The target is an anticodon-binding domain-containing protein from bacteria.

Target sequence: MHRVIYGAIERFLGIYLENTAGVLPLWLSPVQAIILPISDKHGKYAHGICDKLNYAGIRVEIDDRSESVGRKIRDAELQKIPYMLIVGNKEIEAEKVAVRKYGEGDLGQLELEKIINNIREEK

Starting antibody Fv, numbered sequentially along each chain: VH: QVQLVESGGGVVQPGRSLRLSCAASGFTISKSSMHWVRQAPGKGLEWVAVIMKREGNQYYTDSVKGRFTISRDNSKNTLYLQMNTLRAEDTAVYYCARLYDGGFSPEESYFDVWGKGTTVTVSS VL: DIQMTQSPSSLSASVGDRVTITCRASQSNYYAENWYQQKPGKAPKLLIYAADRLESGVPSRFSGSGSGTDFTLTISSLQPEDFATYYCQQRDISSFTFGGGTKVEIK

Computed backbone of the complex, before any changes:
Amino acid sequence: MHRVIYGAIERFLGIYLENTAGVLPLWLSPVQAIILPISDKHGKYAHGICDKLNYAGIRVEIDDRSESVGRKIRDAELQKIPYMLIVGNKEIEAEKVAVRKYGEGDLGQLELEKIINNIREEK
Amino acid sequence: QVQLVESGGGVVQPGRSLRLSCAASGFTISKSSMHWVRQAPGKGLEWVAVIMKREGNQYYTDSVKGRFTISRDNSKNTLYLQMNTLRAEDTAVYYCARLYDGGFSPEESYFDVWGKGTTVTVSS
Amino acid sequence: DIQMTQSPSSLSASVGDRVTITCRASQSNYYAENWYQQKPGKAPKLLIYAADRLESGVPSRFSGSGSGTDFTLTISSLQPEDFATYYCQQRDISSFTFGGGTKVEIK
């Protein structure tokens, strides 16, 4: 019985990934969001956002490398991470995050609580 | 075929208001970031405003903040620019433009569809 | 916001000339750089995107190059239909900045 259950899950994932070209649904994504500071000067705000998302139960990573934000976005999109949360001076000043969604592009600045709610409601 | 058609331009006195419309066909405007770009006579292109896809977040160039409002009506597939407290320096051809952003490559983002423009003249 | 300095503001050239237009950004934390052509009375037309990629239908005499803060549009052999005004454009997250333009005129 146990081998049949695990085999069906593995077959479902294989078929799903083939049909979606490797895109997982949000609830199955190992990393649901990645925080992308524009520069190392935005790192404190970015880690604060990361802590809030972790507390809300969202699987989040941070890319705080000394790379351009364009490179960080490209790398996140190669991993097919659903949400990219970009933070720079304008985001810190507004107490928001700039949101990019895989396959949709930039959505603009949103309050963190709205992103948390969107992720929780999206399946 | 994808098309943008602006209307609502005209001659108005300073301090008055005007509303521009941009009718879109061949695509759903709420699925694209939609922009206004203007060009004063003999001058260069100046980006004015955007309404972002989906949630409809709005951004404006500094010279129009508090005076101009970008909006859309999804049921009519139409973009608007409400221009209040018009000034002589707002005189320009106003273009409606669609931003391409496929979400797979950040550097592949550009204005891919433009209207023919509508002329706004602010003079006494 | 990103400031864009485009040079020259105008130039005169003959058919067959090599033309070079430059664009300099005040900072390098953007993620898209494009070039547009505009003829009198017409809307702008995309020529180059992602700094160096030719839009479909654009002749191969047009090329783009650059990275960071410095970008160049080159017309290798100017043709009569290339007399126009050219604009660079950069975007970051929430701004969409054009250069001041370069008018290319017939000598």

All structures and changes in binding described here are computed predictions, not measurements.

## Variant 1: heavy 105

A change is made to the starting design, the first template: heavy p.Ser105Lys. The predicted outcome for binding is a decline. In CDR-H3, the serine's backbone hydrogen-bonds to Glu77 on a target helix, whereas lysine only grazes target Glu77 and Arg100. Packing is also lost between heavy Pro106 and target Arg74, and between heavy Tyr59 and target Gly108. A long, positive side chain may sit poorly near the target's arginines.

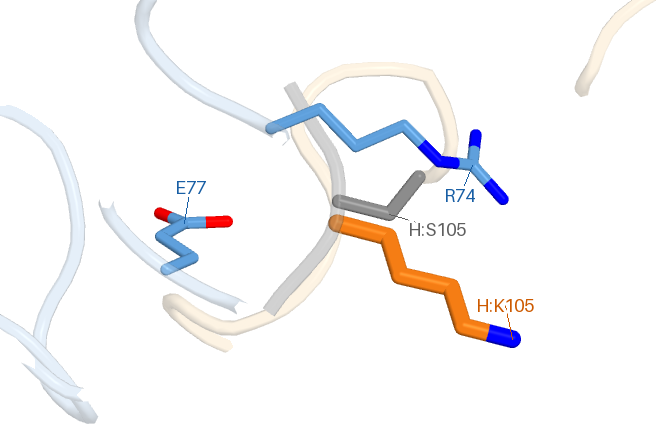
Heavy p.Ser105Lys, with the old side chain in gray, the new one in orange and target Arg74 and Glu77 in blue. Here and below, any dashes link polar atoms that lie close in one sampled model; the discussion ignores those that don't recur across predictions.

## Variant 2: heavy 101 and light 31

The variant heavy p.Asp101Glu + light p.Tyr31Phe is predicted to bind far more loosely than the template. Heavy Asp101, in CDR-H3, forms a salt bridge with target Arg100, rests against target Gly105 and hydrogen-bonds to the backbone of target Asp106. Light Tyr31, in CDR-L1, lies against target Ile73 and Asp106 and hydrogen-bonds to the latter. The variant cannot be placed reliably on the target, so the effects of the longer acid and the missing hydroxyl can be neither seen nor separated.

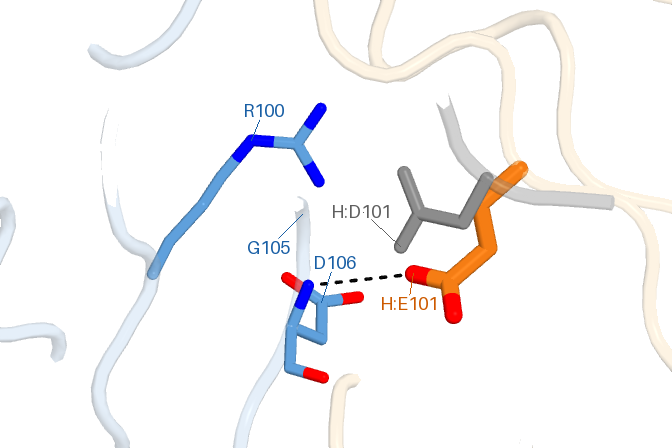
Heavy p.Asp101Glu, shown with target Arg100, Gly105 and Asp106.

## Variant 3: heavy 59

When heavy p.Tyr59Asn is applied, binding is expected to stay about the same, and the template is kept. The CDR-H2 tyrosine lies over target Gly108 and Gln109 and hydrogen-bonds to the latter's backbone, while asparagine makes no lasting contact. Heavy Asp101 also loses its salt bridge, heavy Gly103 its backbone bond to target Gly103, and heavy Pro106 its contact with target Arg74. New hydrogen bonds may compensate, from heavy Glu55 to target Asn118 and from heavy Asn57 to the backbone of target Leu107.

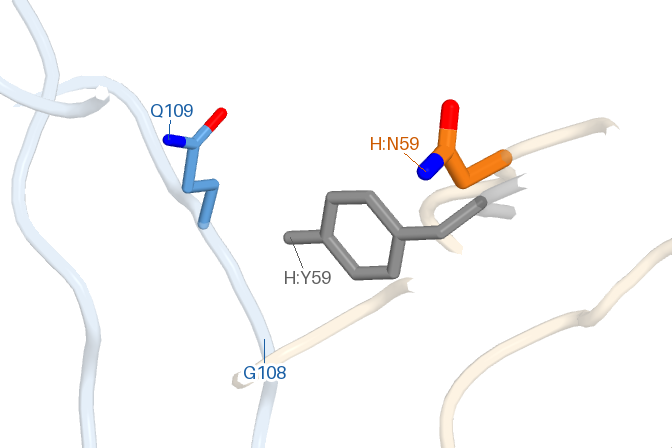
Heavy p.Tyr59Asn, shown with target Gly108 and Gln109.

## Variant 4: light 29

The binder receives light p.Asn29Asp, and the predicted result is a decline in binding. The CDR-L1 asparagine only brushes target Ile38 and Val69, while aspartate settles against target Ile38 and Ser68. Light Ile93 also gains contact with target Asp106. However, heavy Asp101 loses its salt bridge and its packing against target Gly105, and heavy Gly103 loses its backbone bond. These CDR-H3 losses plausibly outweigh the light chain's gains.

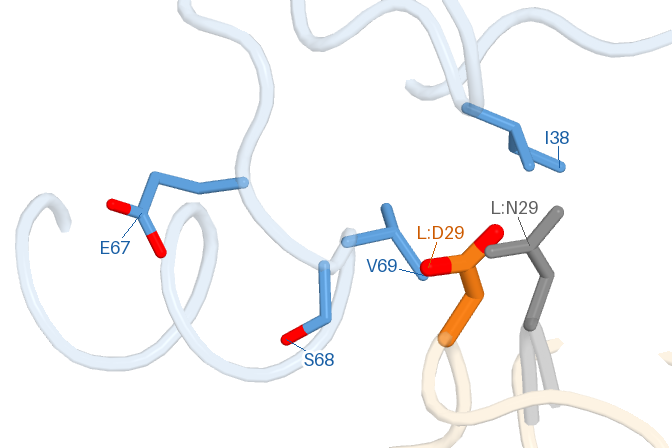
Light p.Asn29Asp, shown with target Ile38, Glu67, Ser68 and Val69.

## Variant 5: light 31

With light p.Tyr31Leu, modelled binding is on par with the template, which stays in place. Leucine gives up the tyrosine's hydrogen bond to target Asp106 and makes only glancing contact with target Gly70, Ile73 and Asp106. The ring and hydroxyl thus appear dispensable, which points to heavy p.Asp101Glu as the likelier problem in variant 2.

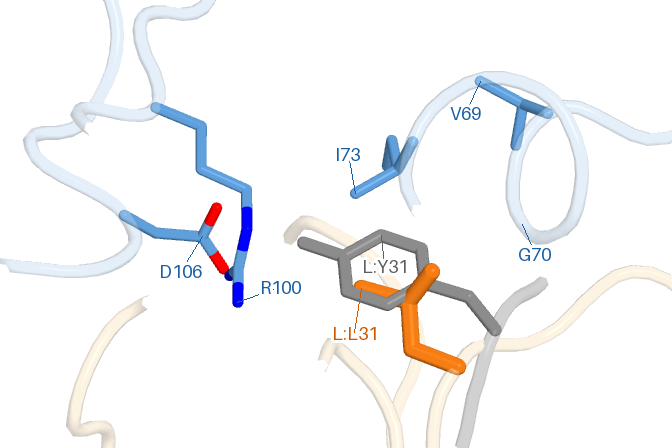
Light p.Tyr31Leu, shown with target residues including Gly70, Ile73 and Asp106.

## Variant 6: heavy 102 and 104

When heavy p.Gly102Ser + heavy p.Phe104Asp is applied, binding is predicted to strengthen, and this variant becomes the template. In CDR-H3, Gly102 skims target Gly103 and Glu104, while serine has no stable partner. Heavy Phe104 lies against target Tyr102 and Gly103, and aspartate keeps only the tyrosine contact. These contacts do not explain the gain. Extra negative charge may suit a surface bearing several basic residues, but neither substitution can be credited alone.

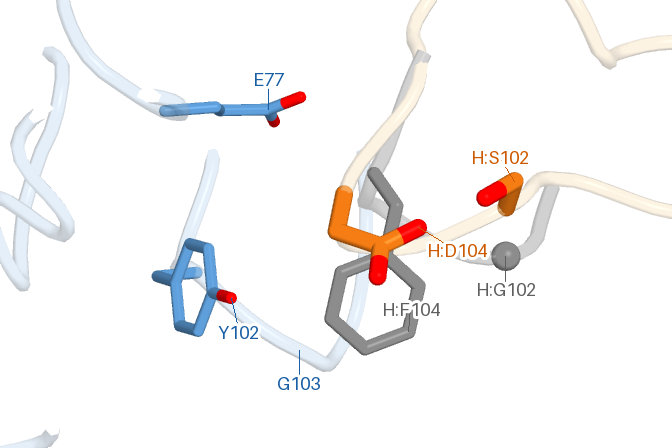
Heavy p.Gly102Ser + heavy p.Phe104Asp, shown with target Glu77, Tyr102 and Gly103.

## Variant 7: heavy 105 and light 31

A paired change is made: heavy p.Ser105Asn + light p.Tyr31Arg. The computed outcome is a decline in binding. Asparagine keeps the serine's backbone bond to target Glu77 and adds a hydrogen bond to target Arg74. Arginine trades the tyrosine's hydrogen bond to target Asp106 for a salt bridge, but loses the packing against target Ile73 and comes close to target Arg100. Since leucine is tolerated at light 31, charge repulsion is a more plausible cause than lost packing, though the asparagine may also contribute.

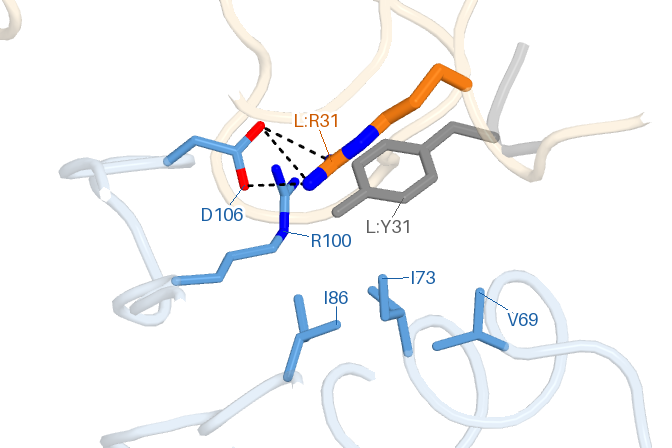
Light p.Tyr31Arg, shown with target residues including Ile73, Arg100 and Asp106.

## Variant 8: heavy 106

The variant heavy p.Pro106Val is predicted to bind more tightly than the template and replaces it. The CDR-H3 proline sits against target Ile73 and Arg74, and valine against target Ile73 and Arg100. The backbone hydrogen bond to target Glu77 passes from heavy Ser105 to the valine. Unlike proline, valine has a backbone NH to donate, which probably lets one residue supply both this bond and nonpolar packing.

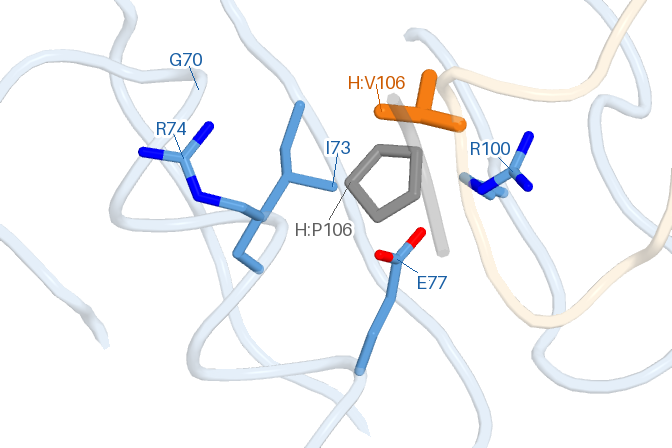
Heavy p.Pro106Val, shown with target Gly70, Ile73, Arg74, Glu77 and Arg100.

## Variant 9: heavy 33 and 103

When heavy p.Ser33Phe + heavy p.Gly103Leu is applied, binding is expected to weaken greatly. In the template, Ser33 of CDR-H1 only just reaches target Asp106, and heavy Gly103 bonds backbone to backbone with target Gly103. No dependable bound structure emerges for the variant. Both substitutions add bulk where the binder approaches the target, so either could crowd the interface.

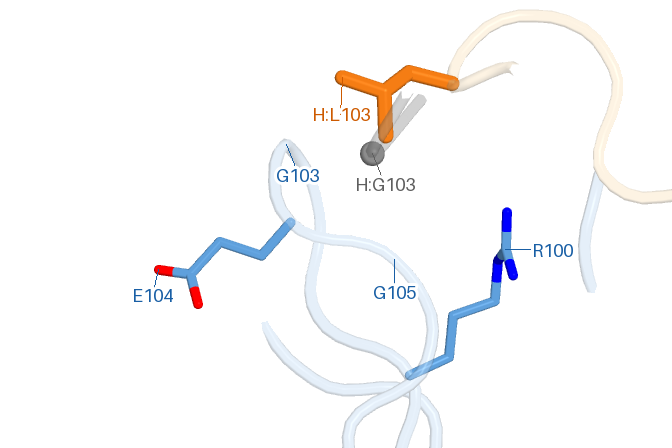
Heavy p.Gly103Leu, shown with target Arg100, Gly103, Glu104 and Gly105.

## Variant 10: heavy 54 and 101

The binder receives heavy p.Arg54Lys + heavy p.Asp101Gly. The predicted outcome for binding is a large decline. In CDR-H2, lysine preserves the arginine's salt bridge to target Glu104, though it no longer lies against target Leu107 or close to target Lys101. Glycine loses all of the aspartate's contacts with target Arg100, Gly105 and Asp106. That loss is the likelier cause, and a new backbone bond from heavy Ser102 to target Arg100 apparently cannot offset it.

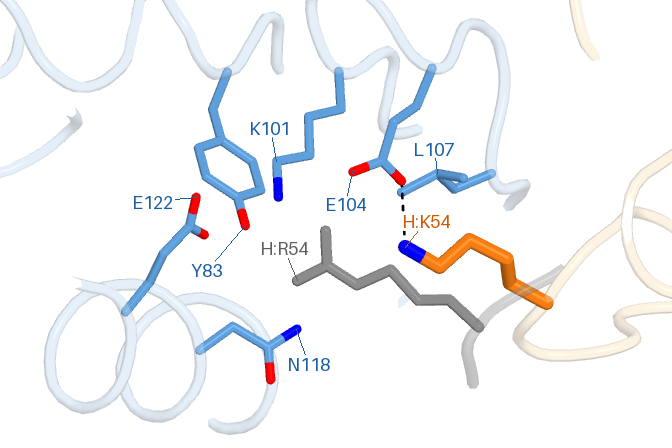
Heavy p.Arg54Lys, shown with target residues including Lys101, Glu104 and Leu107.

## Variant 11: light 91

With light p.Arg91Tyr, modelled binding is looser than the template's. The CDR-L3 arginine forms a salt bridge with target Asp106, and tyrosine offers a hydrogen bond in its place. A neutral donor seems a poorer partner for this carboxylate than a positive charge.

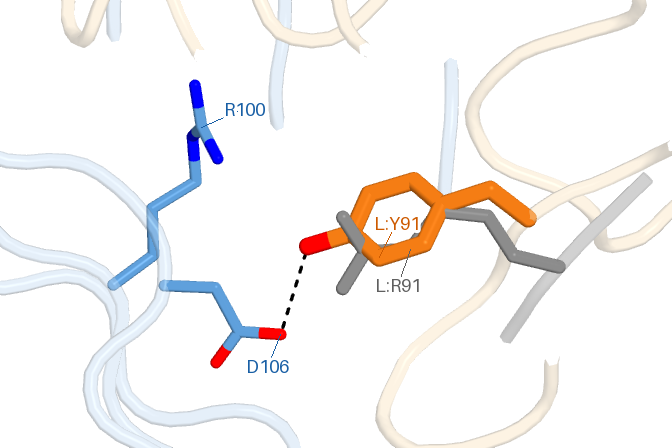
Light p.Arg91Tyr, with the old binder laid onto the new pose beside target Arg100 and Asp106.

## Variant 12: heavy 103 and light 30

When heavy p.Gly103Asp + light p.Tyr30Met is applied, binding is predicted to weaken sharply. Light Tyr30, in CDR-L1, has only marginal contact with target Gly70, whereas the glycine holds the backbone bond to target Gly103. The variant's placement is too uncertain to reveal new contacts. As in variant 9, adding a side chain at heavy 103 is a suspect, but its effect is not isolated.

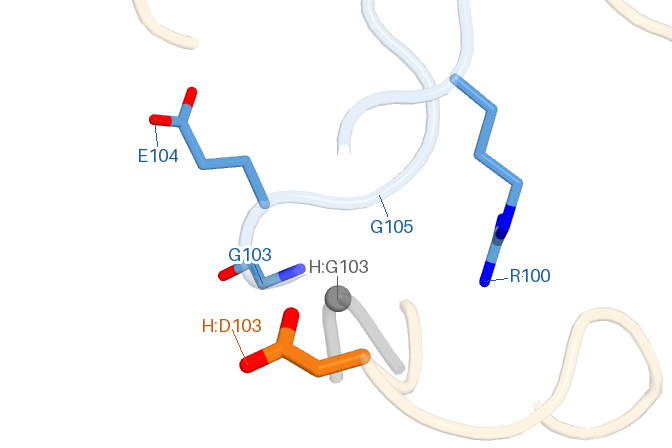
Heavy p.Gly103Asp, shown with target Arg100, Gly103, Glu104 and Gly105.

## Variant 13: heavy 55

A change is made in CDR-H2: heavy p.Glu55Gly. The expected outcome is a decline in binding. Glutamate lies along target Leu110 and forms a salt bridge with target Lys114, and glycine keeps neither contact. Light Tyr30 gains packing against target Gly70 and Arg71, which seems too little to replace them.

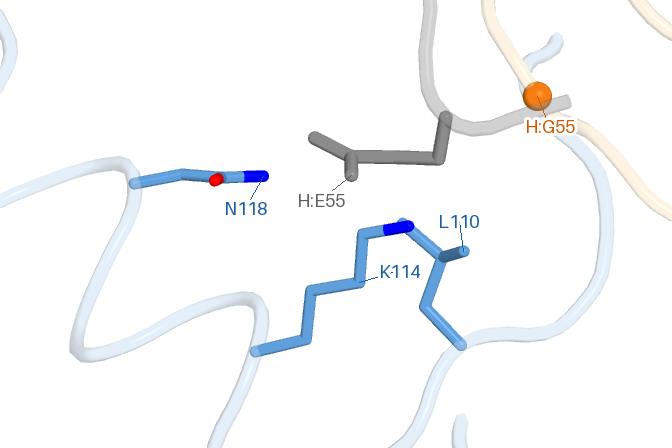
Heavy p.Glu55Gly, shown with target Leu110, Lys114 and Asn118.

## Variant 14: heavy 101

The variant heavy p.Asp101Leu is predicted to bind far more loosely than the template. It yields no trustworthy model of the complex. Leucine branches much as aspartate does, but its side chain can neither pair with target Arg100 nor hydrogen-bond to the backbone of target Asp106. This substitution isolates the position and, together with variants 2 and 10, suggests that both the carboxylate and its short reach matter.

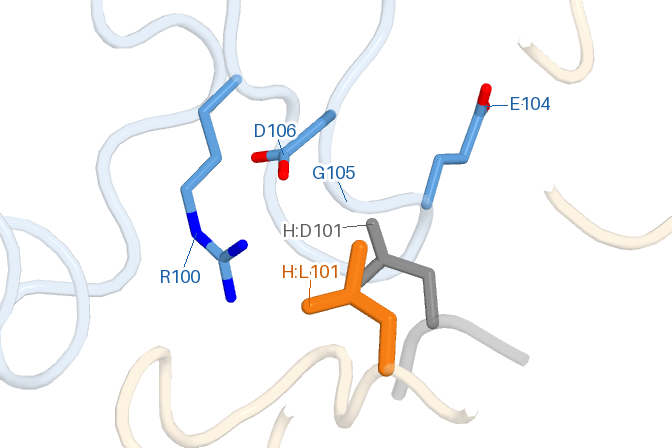
Heavy p.Asp101Leu, shown with target Arg100, Glu104, Gly105 and Asp106.

## Variant 15: heavy 103 and light 30

When heavy p.Gly103Asp + light p.Tyr30Asp is applied, binding is expected to weaken greatly. Heavy Asp103 touches target Gly103 and Glu104 but lacks the glycine's backbone bond. Light Asp30 does more than the tyrosine, contacting target Gly70 and hydrogen-bonding to target Ser68 and, through its backbone, to target Arg74. Heavy Ser102, light Asn29 and light Tyr31 also gain contacts. The additions may reflect a shifted, poorer fit caused by losing the glycine, although the light substitution cannot be ruled out.

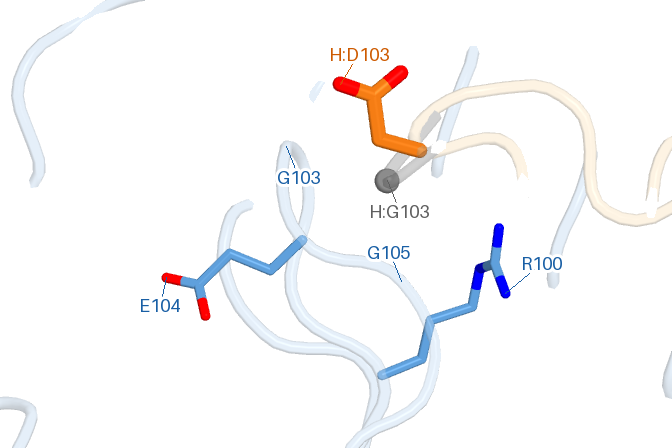
Heavy p.Gly103Asp in this variant, shown with target Arg100, Gly103, Glu104 and Gly105.

## Final design

The best design is variant 8, carrying heavy p.Gly102Ser + heavy p.Phe104Asp + heavy p.Pro106Val. It is predicted to bind far better than the starting design, and its interface is modelled with confidence.

Final sequence: VH: QVQLVESGGGVVQPGRSLRLSCAASGFTISKSSMHWVRQAPGKGLEWVAVIMKREGNQYYTDSVKGRFTISRDNSKNTLYLQMNTLRAEDTAVYYCARLYDSGDSVEESYFDVWGKGTTVTVSS VL: DIQMTQSPSSLSASVGDRVTITCRASQSNYYAENWYQQKPGKAPKLLIYAADRLESGVPSRFSGSGSGTDFTLTISSLQPEDFATYYCQQRDISSFTFGGGTKVEIK

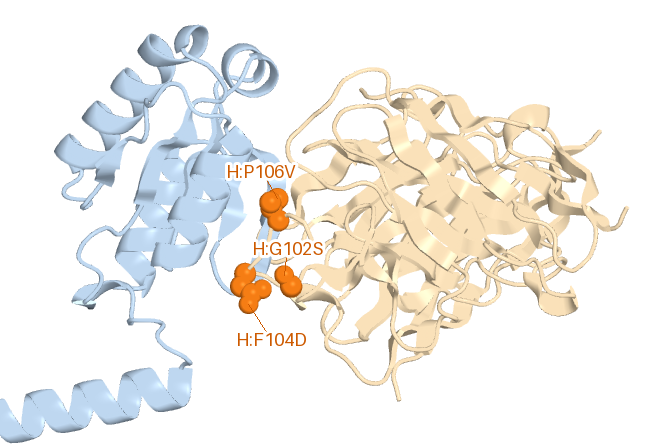
The final complex, with the target in pale blue, the binder in pale orange and the side chains that differ from the start as orange spheres.

## What the target wants

The predictions favor a binder that grips the target from Arg100 to Leu110 and reaches the helix bearing Ile73 and Glu77. In CDR-H3, they favor aspartate at heavy 101, facing target Arg100, and valine over proline at heavy 106, for nonpolar packing and a free backbone NH. Heavy Ser102 and Asp104 are supported as a pair. Glycine appears preferred at heavy 103, though every replacement comes with a second substitution.

Outside that loop, the predictions favor complementary charges: glutamate at heavy 55 for target Lys114, and arginine at light 91 for target Asp106. Heavy 59 and light 31 look more forgiving, accepting asparagine and leucine respectively.

They disfavor replacing heavy Asp101, adding bulk at heavy 103, and removing the charge at heavy 55 or light 91. Lysine at heavy 105, and possibly arginine at light 31, also look unsuitable near target Arg100. Extra CDR-L1 contacts are not predicted to make up for lost heavy-chain anchors.